The starting design was a nanobody with no well-defined position on its target, a DUF4148 domain-containing protein from Burkholderiales. Every complex described here was modeled, and every binding outcome is a prediction drawn from those models. Residues are numbered sequentially along each chain, not by an antibody convention.

Target sequence: MGVGVAHAQGVATPGVDQRQINQERRIEQGVASGQLTPREAARMQRQQNRVAAAEADAKADGRVTATERARLHAMQDRNSRRIHRQKHDRQRVR

Starting nanobody: QVQLVESGGGLAQAGGSLRLSCAASGRTSRIGTMAWFRQPPGKEREFVAAGDWNKGKTYYADSVKGRFTISRDNAKNTVYLQMNSLKPEDTAVYYCAAKYVYPSTRPEVYAYWGQGTQVTVSS

Predicted starting complex, target first:
Amino acid sequence: MGVGVAHAQGVATPGVDQRQINQERRIEQGVASGQLTPREAARMQRQQNRVAAAEADAKADGRVTATERARLHAMQDRNSRRIHRQKHDRQRVR
Amino acid sequence: QVQLVESGGGLAQAGGSLRLSCAASGRTSRIGTMAWFRQPPGKEREFVAAGDWNKGKTYYADSVKGRFTISRDNAKNTVYLQMNSLKPEDTAVYYCAAKYVYPSTRPEVYAYWGQGTQVTVSS
């Protein structure tokens, strides 16, 4: 895999790191506002922890490839949608 | 608003003990996590311990596990850090922090902070 994209392969993942912080803040705000219960927030935090574990695994090889970065961001996208959905569904109580 | 005030810092000898306190006041009823961080000289703030008061579970950094104990007095809205078997590398400014939800080792997600209390451990 010697294509030019693969050569942008440092071990730092600053975008993933910032997204983790942002999503933890969104979970925190959801509890503060009453949109999430503590139990719902705990489930979402466990999904955040799975991203952190996957990030650590990717870094264990001494580099993080473009494919691994994309996978981490895809996991974060799913978690972001989950957070949004849970906060939105509570607001739709009939 | 939540206000946090630390106390109990000071000078200790290696092998000694100190007990830090953090008194919380204001709108504390929704606070679900209180934590201790520390900033050693010339280093970044690092996680020490946290209590998840909704689940009654505690968490520790590996460097302090077995030596430090976090606990709470609900009647006084106070959290404690009992520090035993102190080492010179425990020297730092210790900060109390609070957030609404699940504990984190990331200081950036804590909403409320105390002013810090100096702990100095001499060899």

The first mutant, Y102R in the nanobody's CDR3 loop, scored level with the starting design. Neither the aromatic tyrosine nor the positively charged arginine gave a settled complex, so there were no dependable contacts to compare. The starting design remained the current lead.

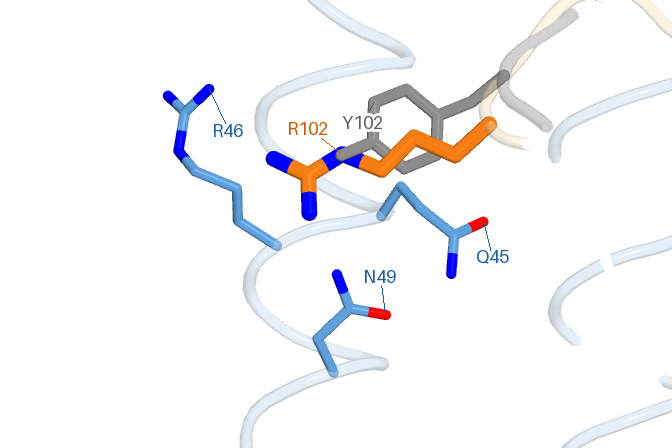
Y102R with target Q45, R46 and N49; in the close-ups, the old side chain is gray, the new one orange and the target's residues blue. These views use one predicted model apiece and draw its polar contacts as dashes; the text counts only contacts that most of the models share.

Y100N, also in CDR3, scored below the current lead and was dropped. It exchanged a large ring for a small polar amide, but with the nanobody's placement uncertain in both models, the decline could not be traced to a contact.

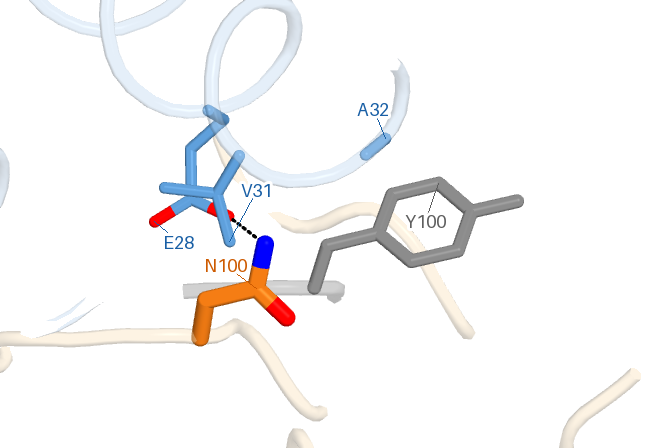
Y100N with target E28, V31 and A32.

With Y100K, computed binding went down as well. A flexible, positively charged side chain did nothing to settle the complex, again leaving no contacts to interpret, and the tyrosine stayed.

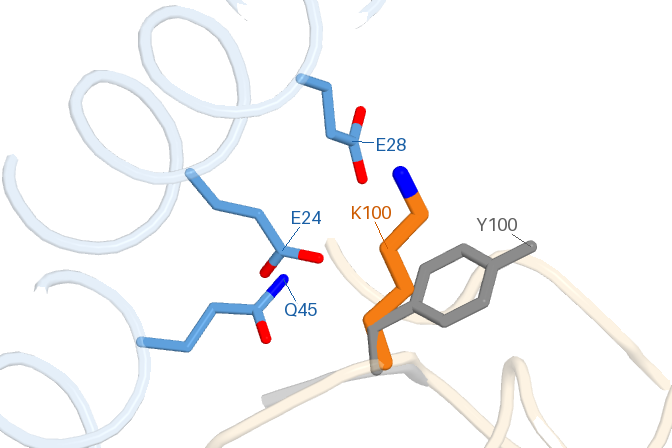
Y100K with target E24, E28 and Q45, the old binder laid onto the new pose.

R30E, in CDR1, scored above the starting design and became the current lead. The nanobody now took up a defined position, with E30 resting against target P38. Proline offers no charged partner, so that contact alone hardly explained the gain. Arginines lie near P38 in the target sequence, and replacing a positive charge with a negative one may have eased the approach.

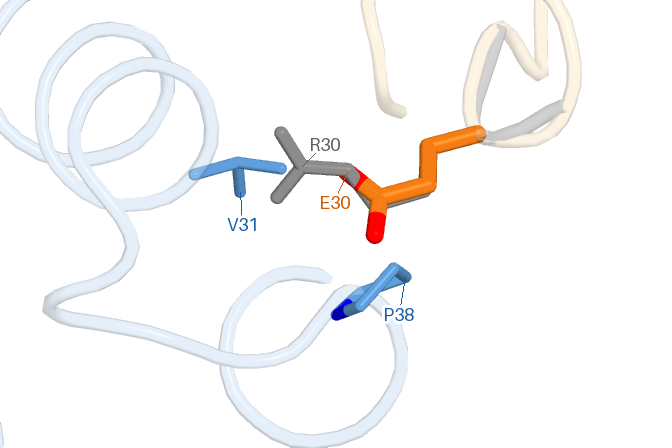
R30E with target V31 and P38, the old binder laid onto the new pose.

Computed binding fell with A111R in CDR3. The alanine had made no consistent contact, whereas the arginine reached target A32, and nanobody R106 gained a salt bridge to target D17. However, nanobody Y102 lost its packing against target R46. That loss may have outweighed the additions, and the mutation was set aside.

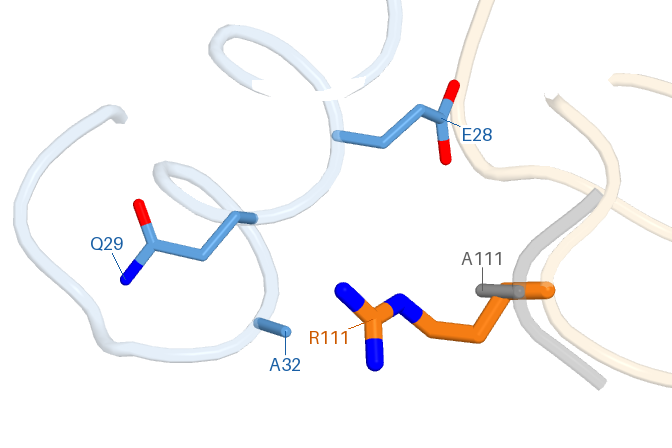
A111R with target E28, Q29 and A32.

E30I scored far below the current lead. The glutamate had lain against target P38, and although isoleucine might seem a natural partner for a proline ring, the complex lost its defined arrangement. With arginine also giving an unsettled model, the position appeared to benefit from glutamate itself, perhaps through its charge, and E30 was kept.

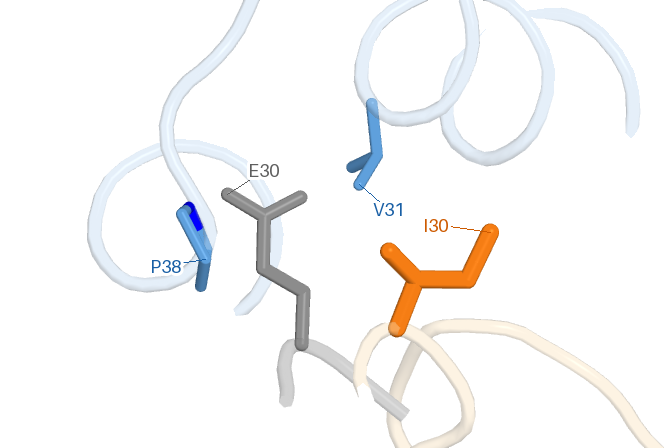
E30I with target V31 and P38.

Y100I lowered computed binding. In the current lead, nanobody Y100 made a backbone hydrogen bond to target E28 and packed against E28, V31 and A32. With isoleucine, no reliable placement was found. A short, branched side chain probably could not cover that stretch of helix as a flat ring did.

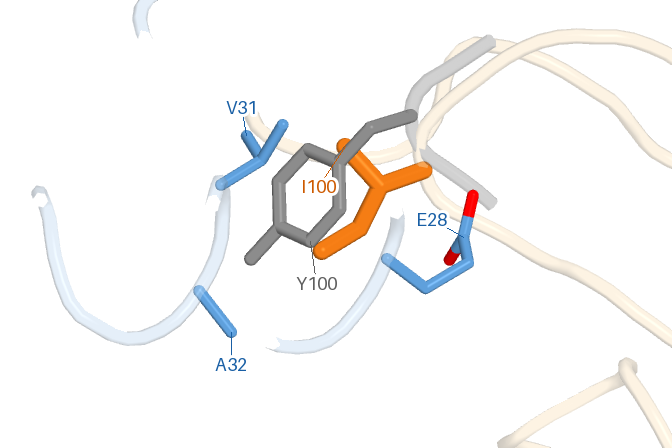
Y100I with target E28, V31 and A32.

The CDR3 mutation E108D sent computed binding sharply down. Nanobody E108 had packed against target I21 and made a backbone hydrogen bond to R25, while the aspartate mutant had no dependable binding position. Both residues are acidic, so the missing methylene group, and the reach and packing it supplied, was the likely cause.

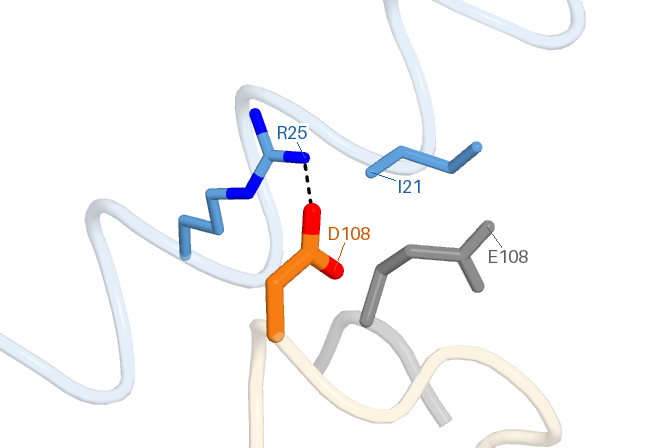
E108D with target I21 and R25.

Y100R also scored below the current lead. Arginine could in principle have paired with target E28, but the tyrosine's contacts with E28, V31 and A32 gave way to an uncertain complex. As with lysine, a long positive side chain seemed a poor substitute for the ring.

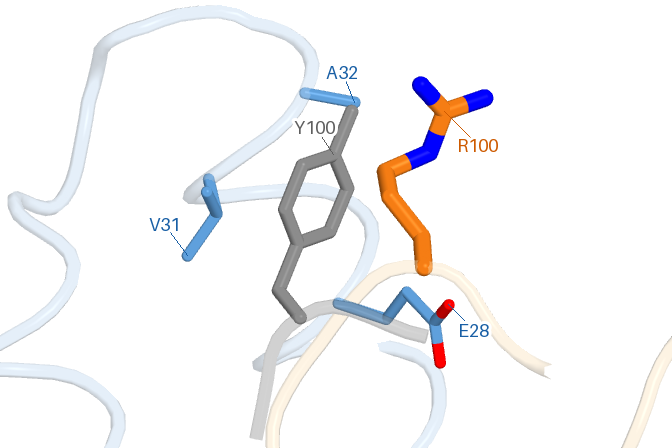
Y100R with target E28, V31 and A32.

Computed binding went up with S104K, which joined R30E in the current lead. The CDR3 serine had made no lasting contact, whereas the longer lysine formed a salt bridge with target E24 and a hydrogen bond to N49. Elsewhere, nanobody R106 paired with target D17, and nanobody V109 packed against E24. The lysine's reach and charge plausibly helped seat the loop.

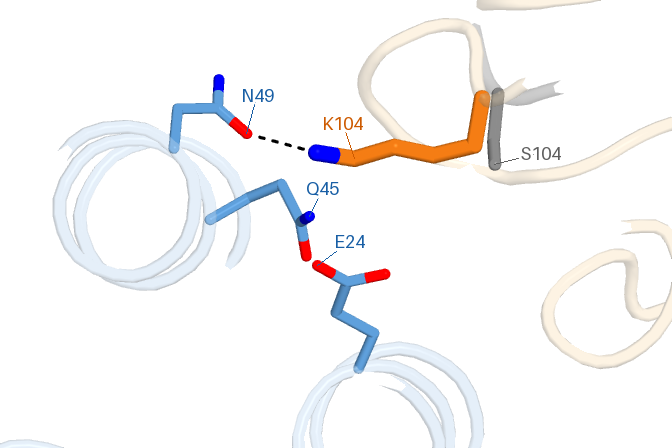
S104K with target E24, Q45 and N49.

Y102E scored far above the current lead and was carried forward. The tyrosine had packed against target A42, Q45 and R46; the glutamate kept Q45 and accepted a hydrogen bond from N49. Meanwhile nanobody V101 lost contact with target A42, and nanobody K104 lost its salt bridge to E24. The contacts alone did not account for so large a gain. An acidic side chain may have suited this arginine-rich helix, where arginine had earlier brought no benefit to the unsettled starting design.

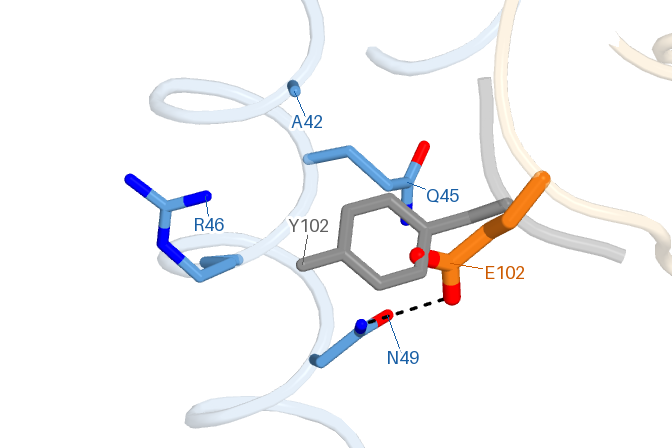
Y102E with target A42, Q45, R46 and N49.

With Y100L, computed binding dropped steeply. Leucine retained the backbone hydrogen bond to target E28 and the packing on V31 and A32, but no longer packed against E28 itself. Nanobody V101 also lost contact with target A41, and the return of the salt bridge between nanobody K104 and target E24 did not compensate. Hydrophobicity alone was evidently insufficient here.

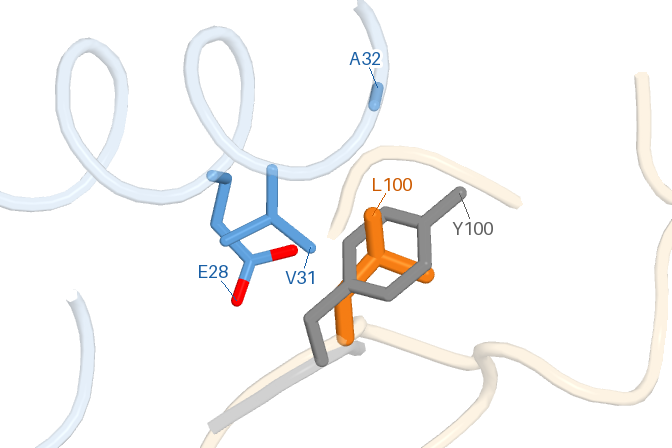
Y100L with target E28, V31 and A32.

Y100H left computed binding essentially unchanged, so the tyrosine was retained. Histidine preserved the backbone hydrogen bond and the packing against target E28, V31 and A32, and added another hydrogen bond to E28. It was the only replacement here to hold its ground and the only aromatic one, suggesting that a flat ring was what mattered.

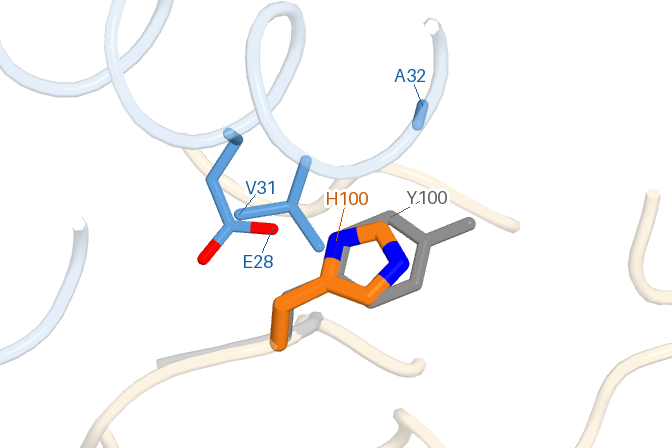
Y100H with target E28, V31 and A32.

K99E, in CDR3, scored well below the current lead. Nanobody K99 had lain against target E28 and formed a salt bridge with it, and after the charge reversal the model no longer settled. Bringing two carboxylates together would be expected to turn attraction into repulsion.

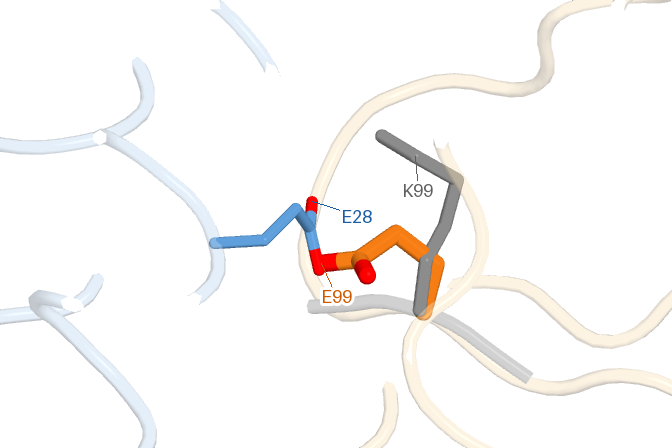
K99E with target E28, the mutant laid onto the earlier design's pose.

K99I likewise caused a large fall in computed binding and left the placement uncertain. Isoleucine could not repel target E28, but neither could it replace the salt bridge. Together, the two mutants suggested that the lysine's attraction to E28 was important in its own right, and K99 stayed.

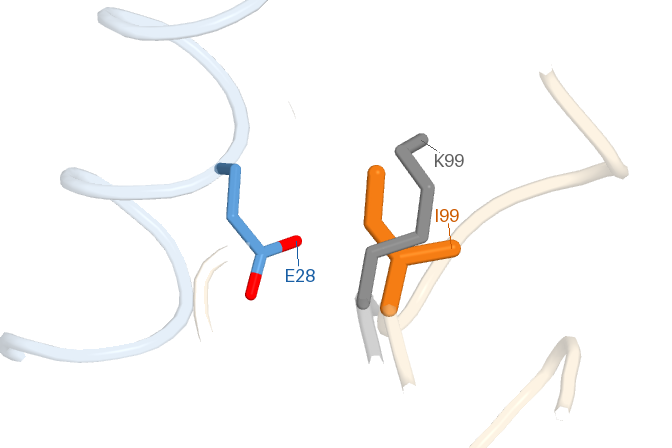
K99I with target E28.

Computed binding went down markedly with V101W. This CDR3 valine had made a backbone hydrogen bond to target E28 while packing against A41 and Q45, thereby linking two helical stretches. With tryptophan there was no convincing complex, probably because its rigid double ring was too bulky for the space.

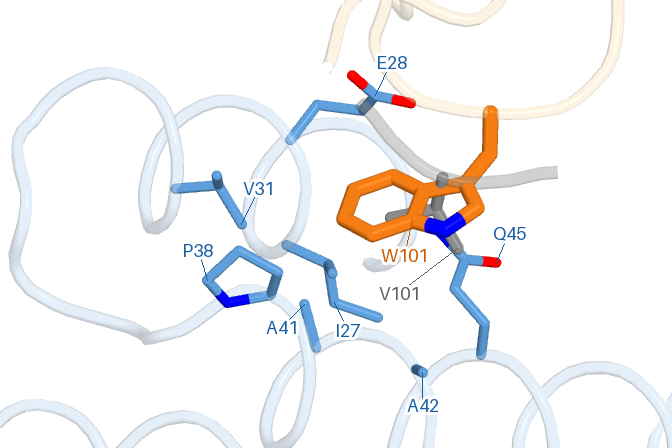
V101W with target I27, E28, V31, P38, A41, A42 and Q45.

V101M scored about the same as the current lead. Methionine reproduced the valine's backbone hydrogen bond to target E28 and its packing on A41 and Q45. The site apparently accommodated a longer nonpolar side chain if it was slim and flexible, but with nothing gained, the valine remained.

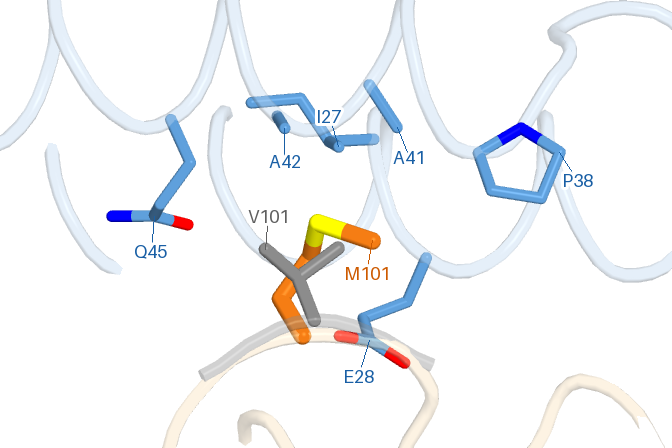
V101M with target I27, E28, P38, A41, A42 and Q45.

A111R, now made in a design carrying S104K and Y102E, scored above the current lead and was adopted. The alanine had only grazed target E28; the arginine packed against A32, presumably through the nonpolar part of its chain, and no contacts were lost elsewhere. Earlier, the same mutation had cost the packing of nanobody Y102 on target R46, which was no longer there to lose. That may explain the reversal, although either intervening mutation could have contributed.

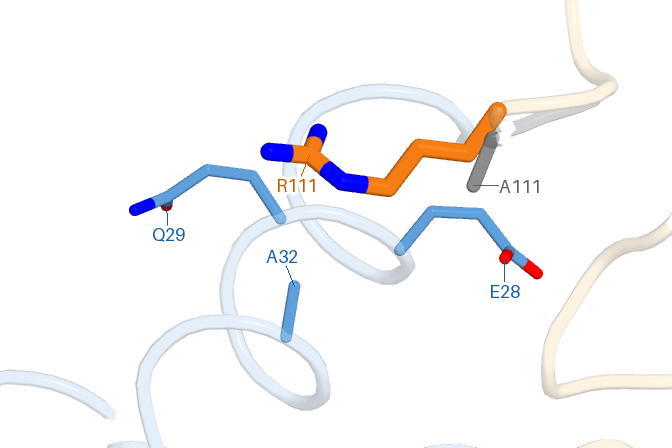
A111R with target E28, Q29 and A32.

V109T, in CDR3, brought computed binding down and was not kept. The valine had packed against target I21, whereas the threonine lay against E24 instead. The two side chains are similar in shape, so replacing a methyl group with a hydroxyl probably weakened a useful hydrophobic contact.

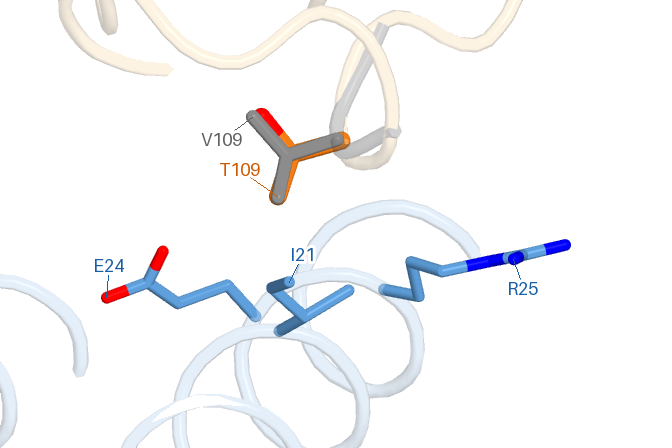
V109T with target I21, E24 and R25.

The best design overall carried R30E+Y102E+S104K+A111R. It scored far above the starting design, and its interface was modeled with confidence.

Final nanobody: QVQLVESGGGLAQAGGSLRLSCAASGRTSEIGTMAWFRQPPGKEREFVAAGDWNKGKTYYADSVKGRFTISRDNAKNTVYLQMNSLKPEDTAVYYCAAKYVEPKTRPEVYRYWGQGTQVTVSS

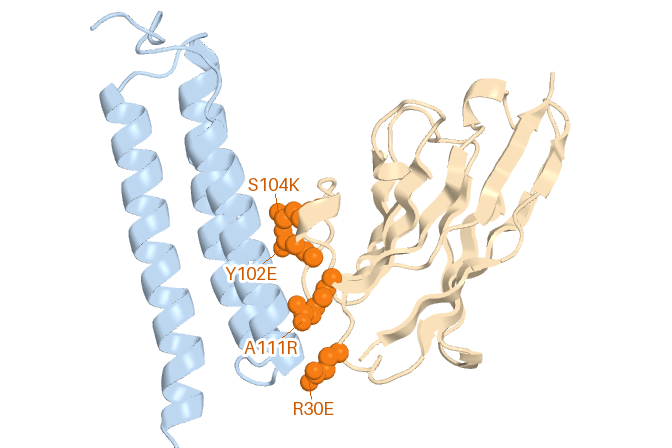
The whole final complex, with the target in pale blue, the nanobody in pale orange and the side chains that differ from the start as orange spheres.

On this helical target, the predictions favor a CDR3 that grips E28 with three consecutive residues. Nanobody position 99 calls for a lysine to form the salt bridge. Position 100 calls for an aromatic ring, tyrosine or histidine, across target E28, V31 and A32, and position 101 for a modest nonpolar side chain, valine or methionine, against A41 and Q45. Both also make backbone hydrogen bonds to E28.

Around that center, the models favor nanobody E102 and K104 hydrogen bonding to target N49, and nanobody E30 beside target P38. Target I21 is covered by nanobody R106, E108 and V109, with R106, which was never varied, also pairing with target D17. Arginine at nanobody position 111 adds packing on target A32, but was favored only once E102 and K104 were present.

The predictions argue against an acidic or branched hydrophobic residue at nanobody position 99, a nonaromatic one at 100, tryptophan's bulk at 101, a shorter acid at 108, a polar residue at 109, and arginine or isoleucine at 30.